# Binding along the edge strand of a cupin domain

A lysine near the start of the target chain sat between two parts of the starting binder: its backbone paired with a binder strand, while its side chain formed a salt bridge with a binder helix. The target was a cupin domain-containing protein from Sphingobacteriaceae, possibly one domain of it, and the binder was a 91-residue minibinder.

Target sequence: MIEKIIKENCVLATIIKSAFKAEGIVFFTAPELPQQMGYMNRPKGYLINAHRHNHEEIVVKQSCETLIVRKGSVKVFLYDEADNFFAETTIETGDVMLLSGYGHGFEMLEDSELIEIKQGPYSGDQYNLPLNVHSTKSCHG

Starting binder: DDDDDDDKVEVEILSMEINPEDGSLIIKVRVTYTGDDDNPFDILYKIRLSKKLKKYDKDGDDYKKVVKEVKKDVIEDVKNMIKQMDKEDYI

Co-folded model of the target and the binder:
């Protein structure tokens, strides 16, 4: 299963669930997205010829981020292009999530290990812009 | 130009709900791609639109317009994915 979370015509997140399978190659992202996410399933002995990619200068205006859940369960809070809370979703062991450059927050629902792949270079303390915090916990009284 | 991708893409509206907090529409859509008979896959879309419906009516014009717009958008998204798949074996 692939999941896409969309507000209007803006894709906020793309999720490849751990049980997803296909033969060959599948790409999940629009060509203009600065991170491209694909899946490949090839048999033993399949050859991909040696190559490298052309290094052209590009302007990146959208800071994408990919999360790989090695173990655990994570609640993800998604924000829209106006920095308003939009939705929440859960990613679990083996899931891969691409965040398309909009606001986000996380809550570990259990002990979790994640690999994070982000757009660089890292700009230090000014890299993160704070948003209004959203939580699954509600005040009962 | 175009191949027969429309015949290989099936769209099912799973649900359409009104968000009680702001009146926006929350739409879940399943798209099934069968372009390779040995390798079909599904895409689940969760979409929120600012368009508001006063009531849920599957026979109403507003519902039909929303469904038509959503189906167009998800088919276009899948066609972009398929176009990339057909061009080359990327890594």
């Amino acid at each position: 299963m692939i999941e896409k979370i969309i507000k209007e015509n803006c894709v906020l997140a793309t999720i490849i669930k751990s049980a997803f399978k296909a033969e060959g190659i599948v790409f999940f992202t629009a060509p203009e997205l600065p991170q491209q996410m694909g899946y490949m399933n090839r048999p033993k002995g399949y050859l991909i010829n040696a190559h490298r990619h052309n290094h052209e200068e590009i302007v990146v205006k959208q800071s994408c981020e990919t999360l790989i859940v090695r173990k655990g369960s994570v609640k993800v809070f998604l924000y829209d292009e106006a920095d308003n809370f939009f939705a929440e979703t859960t990613i679990e062991t083996g899931d891969v999530m691409l965040l398309s450059g909009y606001g986000h927050g996380f809550e570990m629902l259990e002990d979790s290990e994640l690999i994070e792949i982000k757009q660089g270079p890292y700009s230090g303390d000014q890299y993160n812009l704070p948003l209004n915090v959203h939580s699954t916990k509600s005040c009962h009284g | 130009d175009d191949d027969d991708d429309d015949d290989k893409v099936e769209v099912e509206i799973l649900s359409m709900e009104i968000n009680p907090e702001d009146g926006s529409l929350i739409i879940k859509v399943r798209v099934t791609y069968t372009g390779d008979d040995d390798n079909p896959f599904d895409i689940l879309y969760k979409i929120r639109l600012s368009k508001k419906l006063k009531k849920y009516d599957k026979d109403g014009d507003d519902y039909k317009k929303v469904v038509k717009e959503v189906k167009k958008d998800v088919i276009e998204d899948v066609k972009n994915m398929i176009k990339q798949m057909d061009k080359e074996d990327y890594i």

That lysine was the target's K4. Every structure and outcome here reflects a computed prediction of the interface, and none was measured at the bench. Each variant was made from, and compared with, the current lead, which at first was the starting binder.

## The pairing strand and the binder's tail

The first variant was K46E/I47F, in the binder's third strand. K46 made backbone hydrogen bonds with the target's K4 and I6, and I47 only grazed I6. The pair was predicted to be harmless and was not kept. E46 preserved those bonds, which need no particular side-chain charge, and F47 packed on I6.

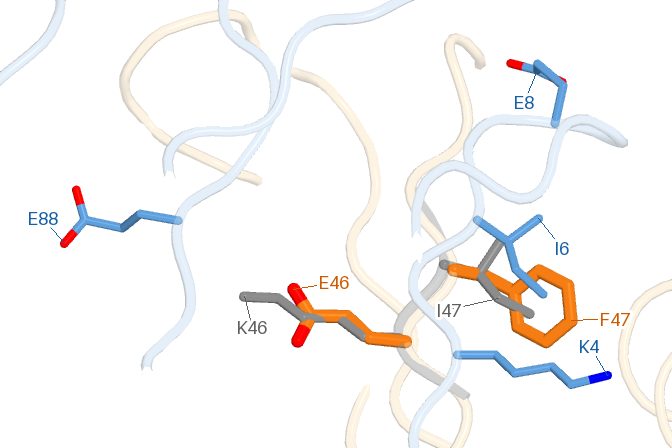
K46E/I47F near the target's K4, I6, E8 and E88, with old side chains gray, new ones orange and target residues blue. Here and below, any dashes link polar atoms that lie close in one sampled model; the text goes by what most predictions agree on, which may be fewer bonds.

N39H/I43Q changed a loop asparagine that touched the target's A22 and hydrogen-bonded to E23, and a strand isoleucine that packed on the target's I2. It was predicted to bind worse. No reliable pose emerged; a polar glutamine may suit I2 poorly, but the histidine could also be responsible.

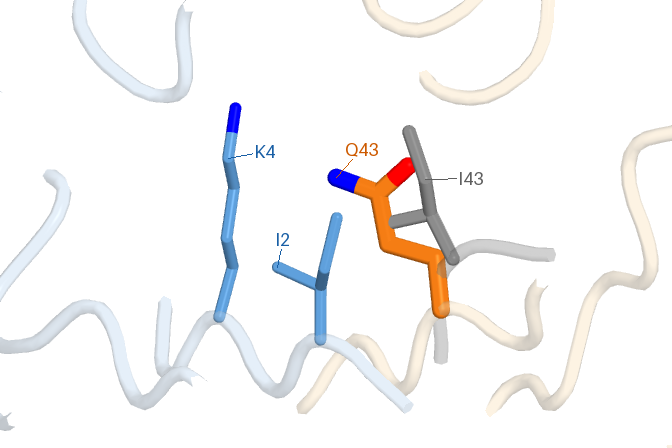
I43Q beside the target's I2 and K4.

In D42W/D89K, binder D42 had brushed the target's M1 and I2, while D89 in the tail had a salt bridge to the target's R42 and a hydrogen bond to its Y46. Predicted binding was about the same. W42 packed on M1 and K89 found no lasting partner, so the salt bridge was either dispensable or compensated for.

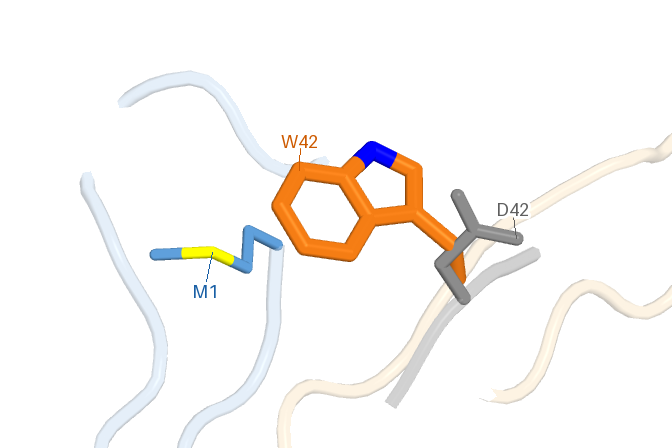
D42W beside the target's M1.

L44A/I91Y followed. L44 lay against the target's M1 and E3 and paired with I2 and K4; I91 touched the target's M40 and bonded through its backbone to H51. The changes were predicted to be harmless. Y91 lost steady contact, but A44 still touched M1 and kept the pairing, perhaps this position's main job.

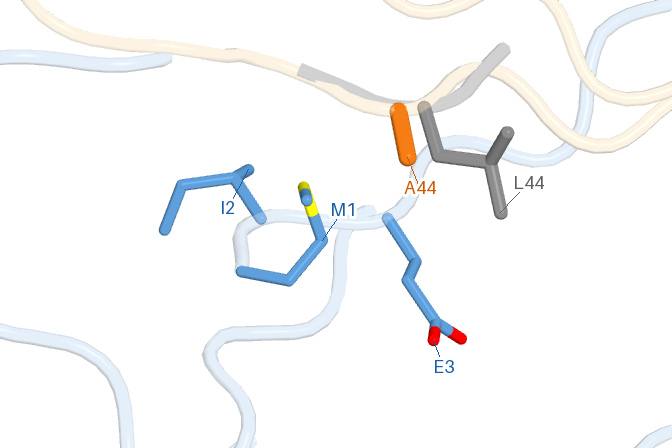
L44A with the target's M1, I2 and E3.

Y45W/D89R replaced the tyrosine resting on the target's K4 and I6, along with the aspartate bridging to its R42. This was predicted to be harmful, and the binder's placement became uncertain. Since lysine had been tolerated at 89, suspicion fell more on the bulky tryptophan.

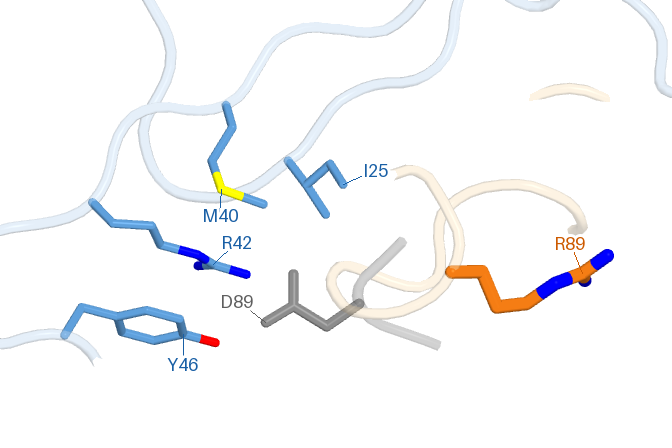
D89R, laid onto the earlier design's pose, near the target's I25, M40, R42 and Y46.

## Where strand and helix meet the target

R48V/M81Y involved both elements. Strand residue R48 paired with the target's I6 and both packed on and hydrogen-bonded to F86; helix residue M81 touched the target's F28. The prediction hardly moved. V48 lost the bond to F86 but kept the packing and pairing, and Y81 reached K4 as well as F28.

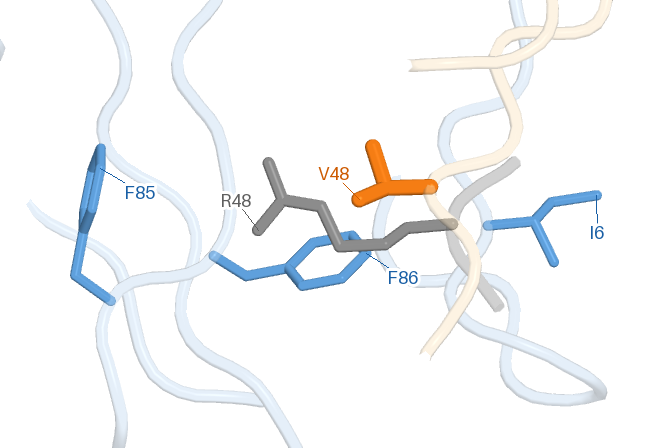
R48V with the target's I6, F85 and F86.

R48N/D77Y changed the same arginine and the helix aspartate that bridged to the target's K4. The variant was predicted to bind worse. With no dependable pose, the cause remained open: tyrosine cannot form that salt bridge, and asparagine offers F86 little nonpolar surface.

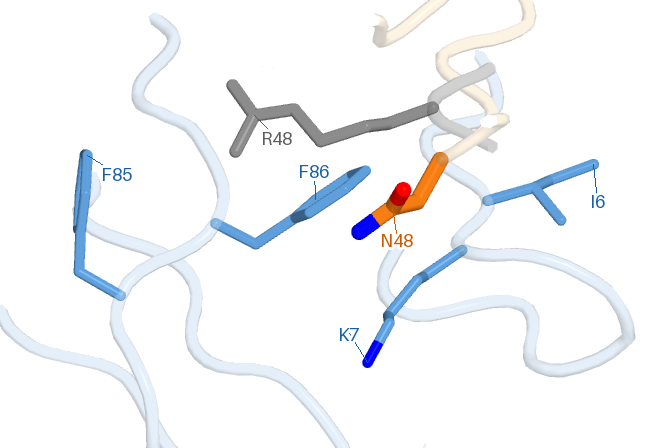
R48N near the target's I6, K7, F85 and F86.

D42T/Y45R altered the light contact with the target's M1 and I2 and the ring lying on its K4 and I6. It was predicted to be very harmful, leaving no trustworthy pose. Arginine at 45 would trade aromatic packing for a positive charge beside K4, a plausible cause, though not an isolated one.

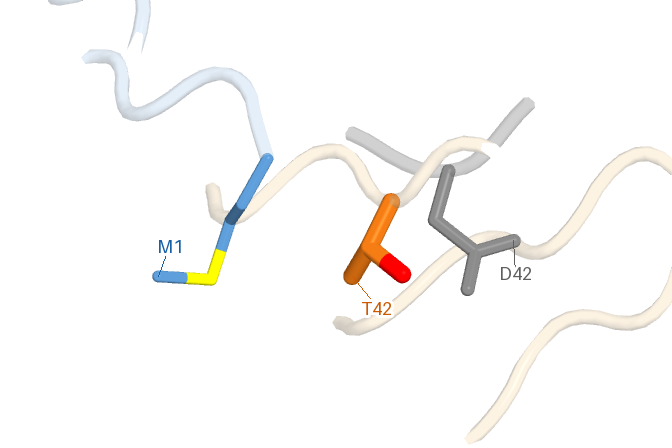
D42T next to the target's M1.

D42P/I47V changed two strand residues that only skimmed the target, at M1 and I2 and at I6 respectively. Binding was predicted to be worse, and the complex could not be placed with confidence. Proline lacks a backbone NH and may have distorted the start of the strand.

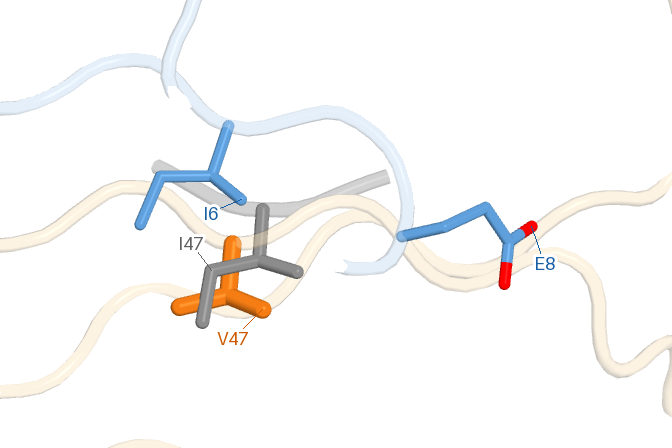
I47V, laid onto the earlier design's pose, near the target's I6 and E8.

R48Y/N80Q replaced the arginine on the target's I6 and F86 and a helix asparagine with no stable contact. The pair was predicted to be helpful and became the current lead. Y48 packed on the target's I5, K7, F86 and A87, and its backbone pairing extended to E8, while Q80 reached P31. The ring probably covered this largely nonpolar patch better, although Q80 may share the credit.

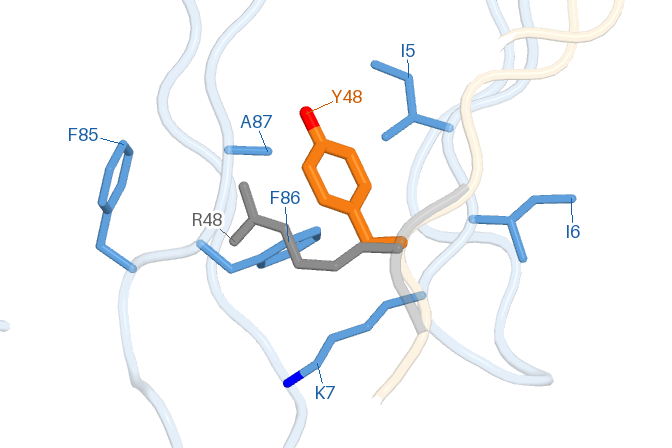
R48Y among the target's I5, I6, K7, F85, F86 and A87.

## The strand's far end and the helix-to-tail stretch

K46R/S50L changed the lysine paired with the target's K4 and I6 and a loop serine touching its E8. Predicted to bind better, it took over as the current lead. R46 added a hydrogen bond to the backbone of the target's E88. L50 packed on K7 and E8 and made a backbone bond to E8, which binder L49 now touched too. Together these plausibly secured the end of the strand.

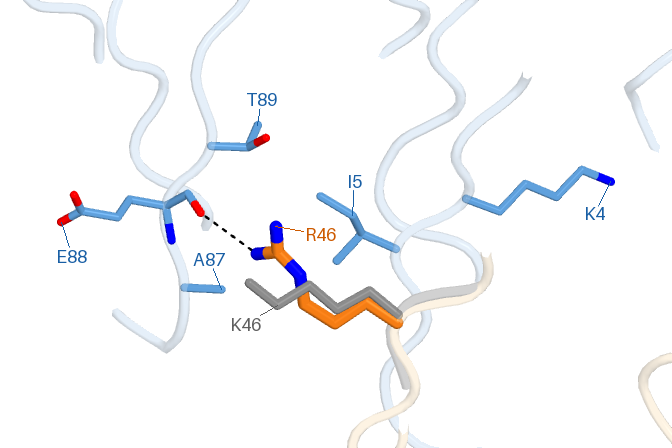
K46R with the target's K4, I5, A87, E88 and T89.

R46E/I91T replaced the arginine bonded to the target's E88 and the terminal isoleucine, which now lay on the target's I25, F27 and G38. It was predicted to be harmless. E46 lost the E88 bond but stayed paired, and T91 exchanged packing for backbone bonds to H51 and H53. The arginine's extra bond thus seemed optional.

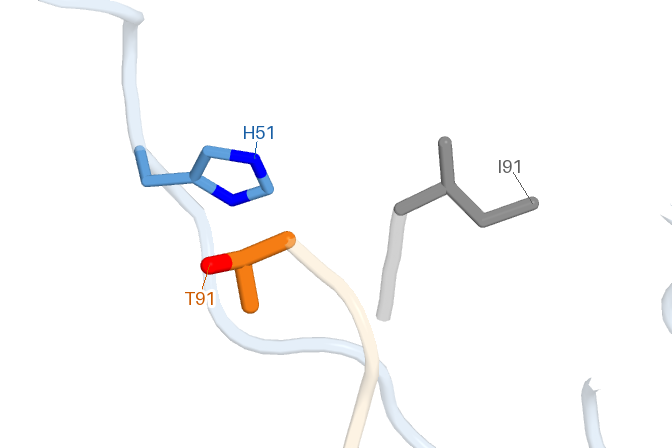
I91T, with the old binder laid onto the new pose, beside the target's H51.

L44F/R46P changed two residues whose backbones paired with the target's I2, K4 and I6. The variant was predicted to bind far worse and had no credible pose. Lysine, arginine and glutamate had all sustained pairing at 46, but proline cannot donate a backbone hydrogen bond, making it the likelier cause.

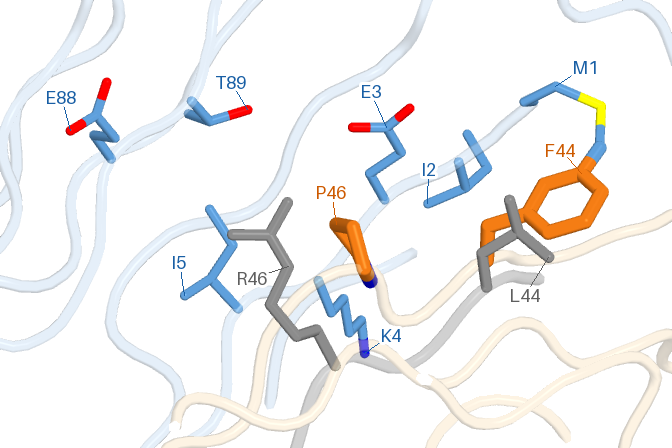
L44F/R46P near the target's M1 to I5, E88 and T89.

Y63F/M85Y combined a helix tyrosine lacking steady target contact with a loop methionine on the target's V26. The predicted effect was neutral. F63 made no contact either and Y85 only brushed I25, so the ring apparently found no snug site.

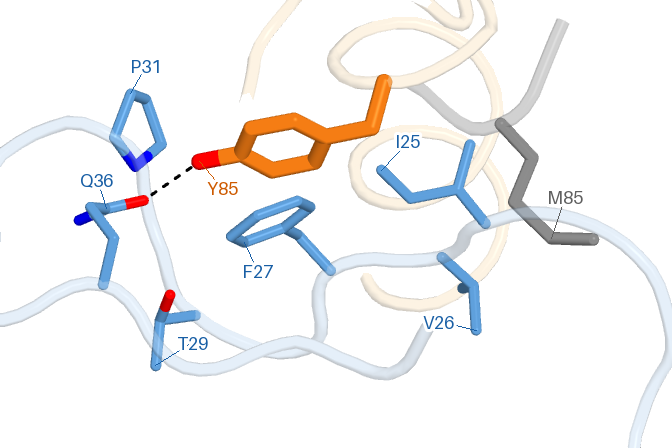
M85Y near the target's I25, V26, F27 and P31.

L50S/I91V shortened the leucine on the target's K7 and E8 and the isoleucine on its I25, F27 and G38. Both changes together were predicted to be harmless. S50 kept only its contact with E8, while V91 settled on the target's I25, M40 and I48 and bonded to H53, suggesting an adaptable tail.

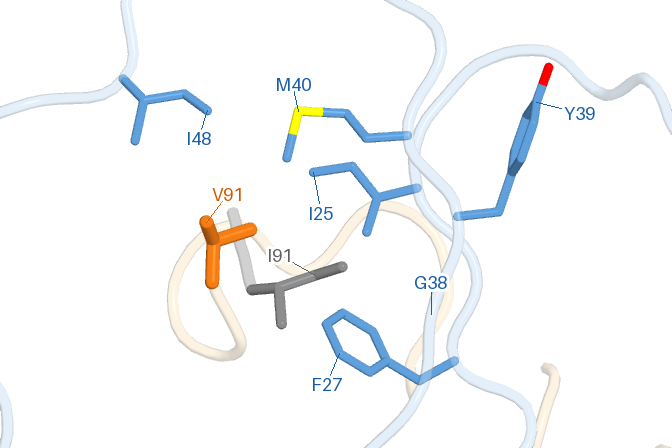
I91V among the target's I25, F27, M40 and I48.

D77A/I91R removed the aspartate bridging to the target's K4 and replaced that same nonpolar tail residue. The result was predicted to be very harmful. A77 made no lasting contact, R91 retained only F27, and contacts with the target's E88 and E8 disappeared elsewhere. Both variants lacking D77 had fared badly, which implicated the salt bridge, though a charge in the tail's nonpolar site may also have hurt.

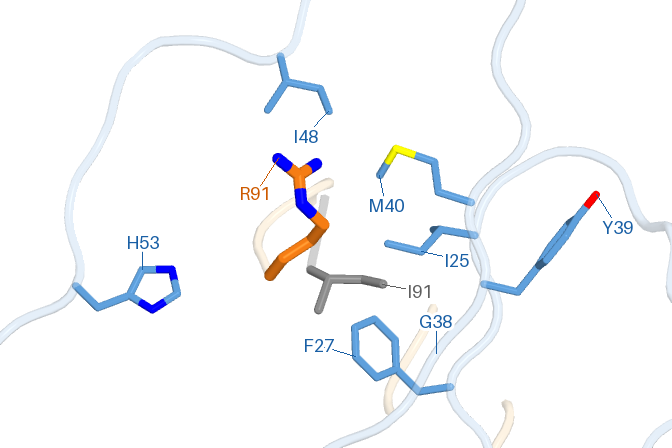
I91R near the target's I25, F27, M40, I48 and H53.

L50S/M85Y revisited the residues on the target's K7 and E8 and on its V26. It was predicted to bind about as well as the current lead, which stayed in place. S50 scarcely reached E8, and Y85 now lay on F27. Leucine at 50 again appeared nonessential.

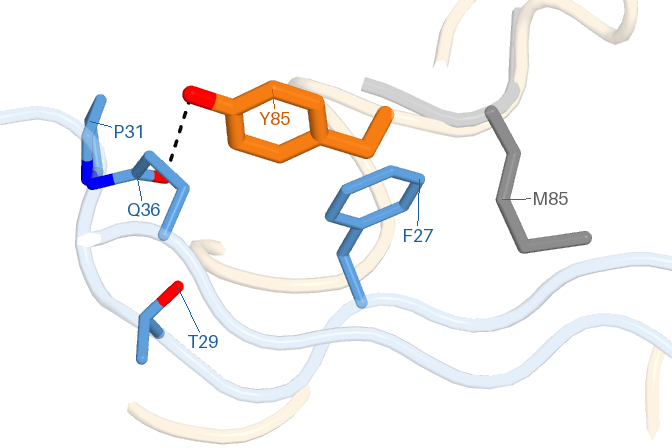
M85Y, with the old binder laid onto the new pose, near the target's F27, T29, P31 and Q36.

## The loop before the strand

N39M/M81I changed the loop asparagine, by now only grazing the target's A22 and E23, and the helix methionine on its F28. This was predicted to be helpful and was carried forward. M39 packed on the target's A22, G24, I25 and V26, and neighboring binder D38 gained a backbone bond with E23. I81 stayed on F28, joined by binder F41. A flexible nonpolar chain probably suited the surface beside I25 and V26, though neither change was tested alone.

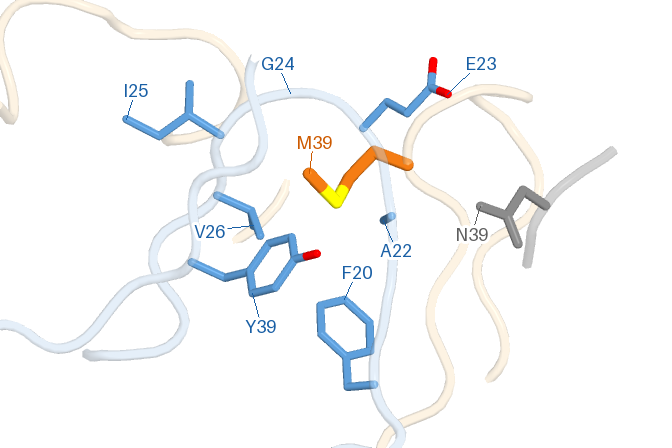
N39M, with the old binder laid onto the new pose, near the target's F20, A22, G24, I25 and V26.

D38A/V78A replaced that aspartate, bonded to the target's E23 despite their like charges, and a helix valine without steady target contact. It was predicted to bind worse. A38 lost E23, and M39 slipped off A22, G24 and I25. The aspartate may have shaped the loop, or the smaller residue at 78 may have loosened the binder's own packing.

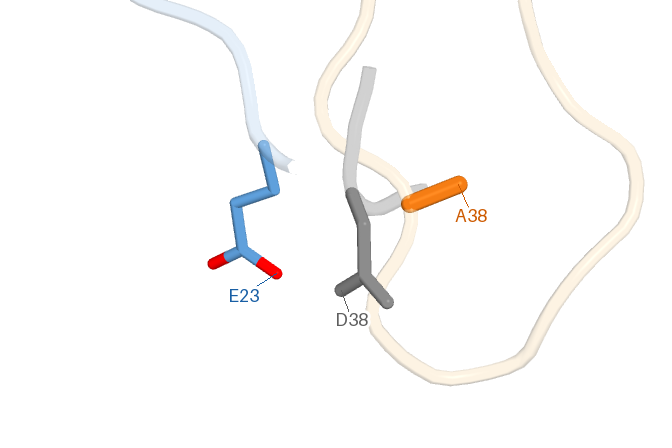
D38A beside the target's E23.

## What the site favors

The best design combined R48Y/N80Q, K46R/S50L and N39M/M81I. It was predicted to bind far better than the starting binder, with a confidently modelled interface.

Final binder: DDDDDDDKVEVEILSMEINPEDGSLIIKVRVTYTGDDDMPFDILYRIYLLKKLKKYDKDGDDYKKVVKEVKKDVIEDVKQIIKQMDKEDYI

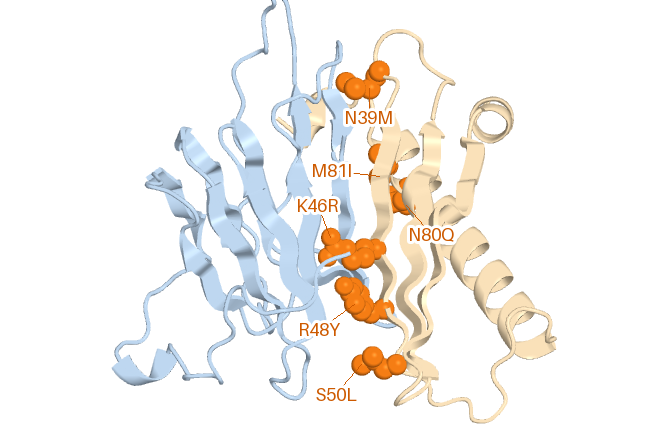
The final complex, target pale blue and binder pale orange, with side chains that differ from the start as orange spheres.

The predictions favored an unbroken binder strand from 42 to 48, paired with the target from I2 to E8. Along it they favored isoleucine at 43 against the target's I2, tyrosine at 45 over K4 and I6, and tyrosine at 48 on the patch around F86. Off the strand, the preferred design had aspartate at 77 facing the target's K4, methionine at 39 on A22 to V26 with D38 beside it, a nonpolar residue at 81 on F28, and glutamine at 80 reaching P31. Binder positions 44, 46, 50, 85 and 91 accepted some variety.

Because changes always came in pairs, the cautions are inferences. The predictions argued against proline in the pairing strand, tryptophan or arginine at 45, loss of the acid at 77, and possibly arginine at 91.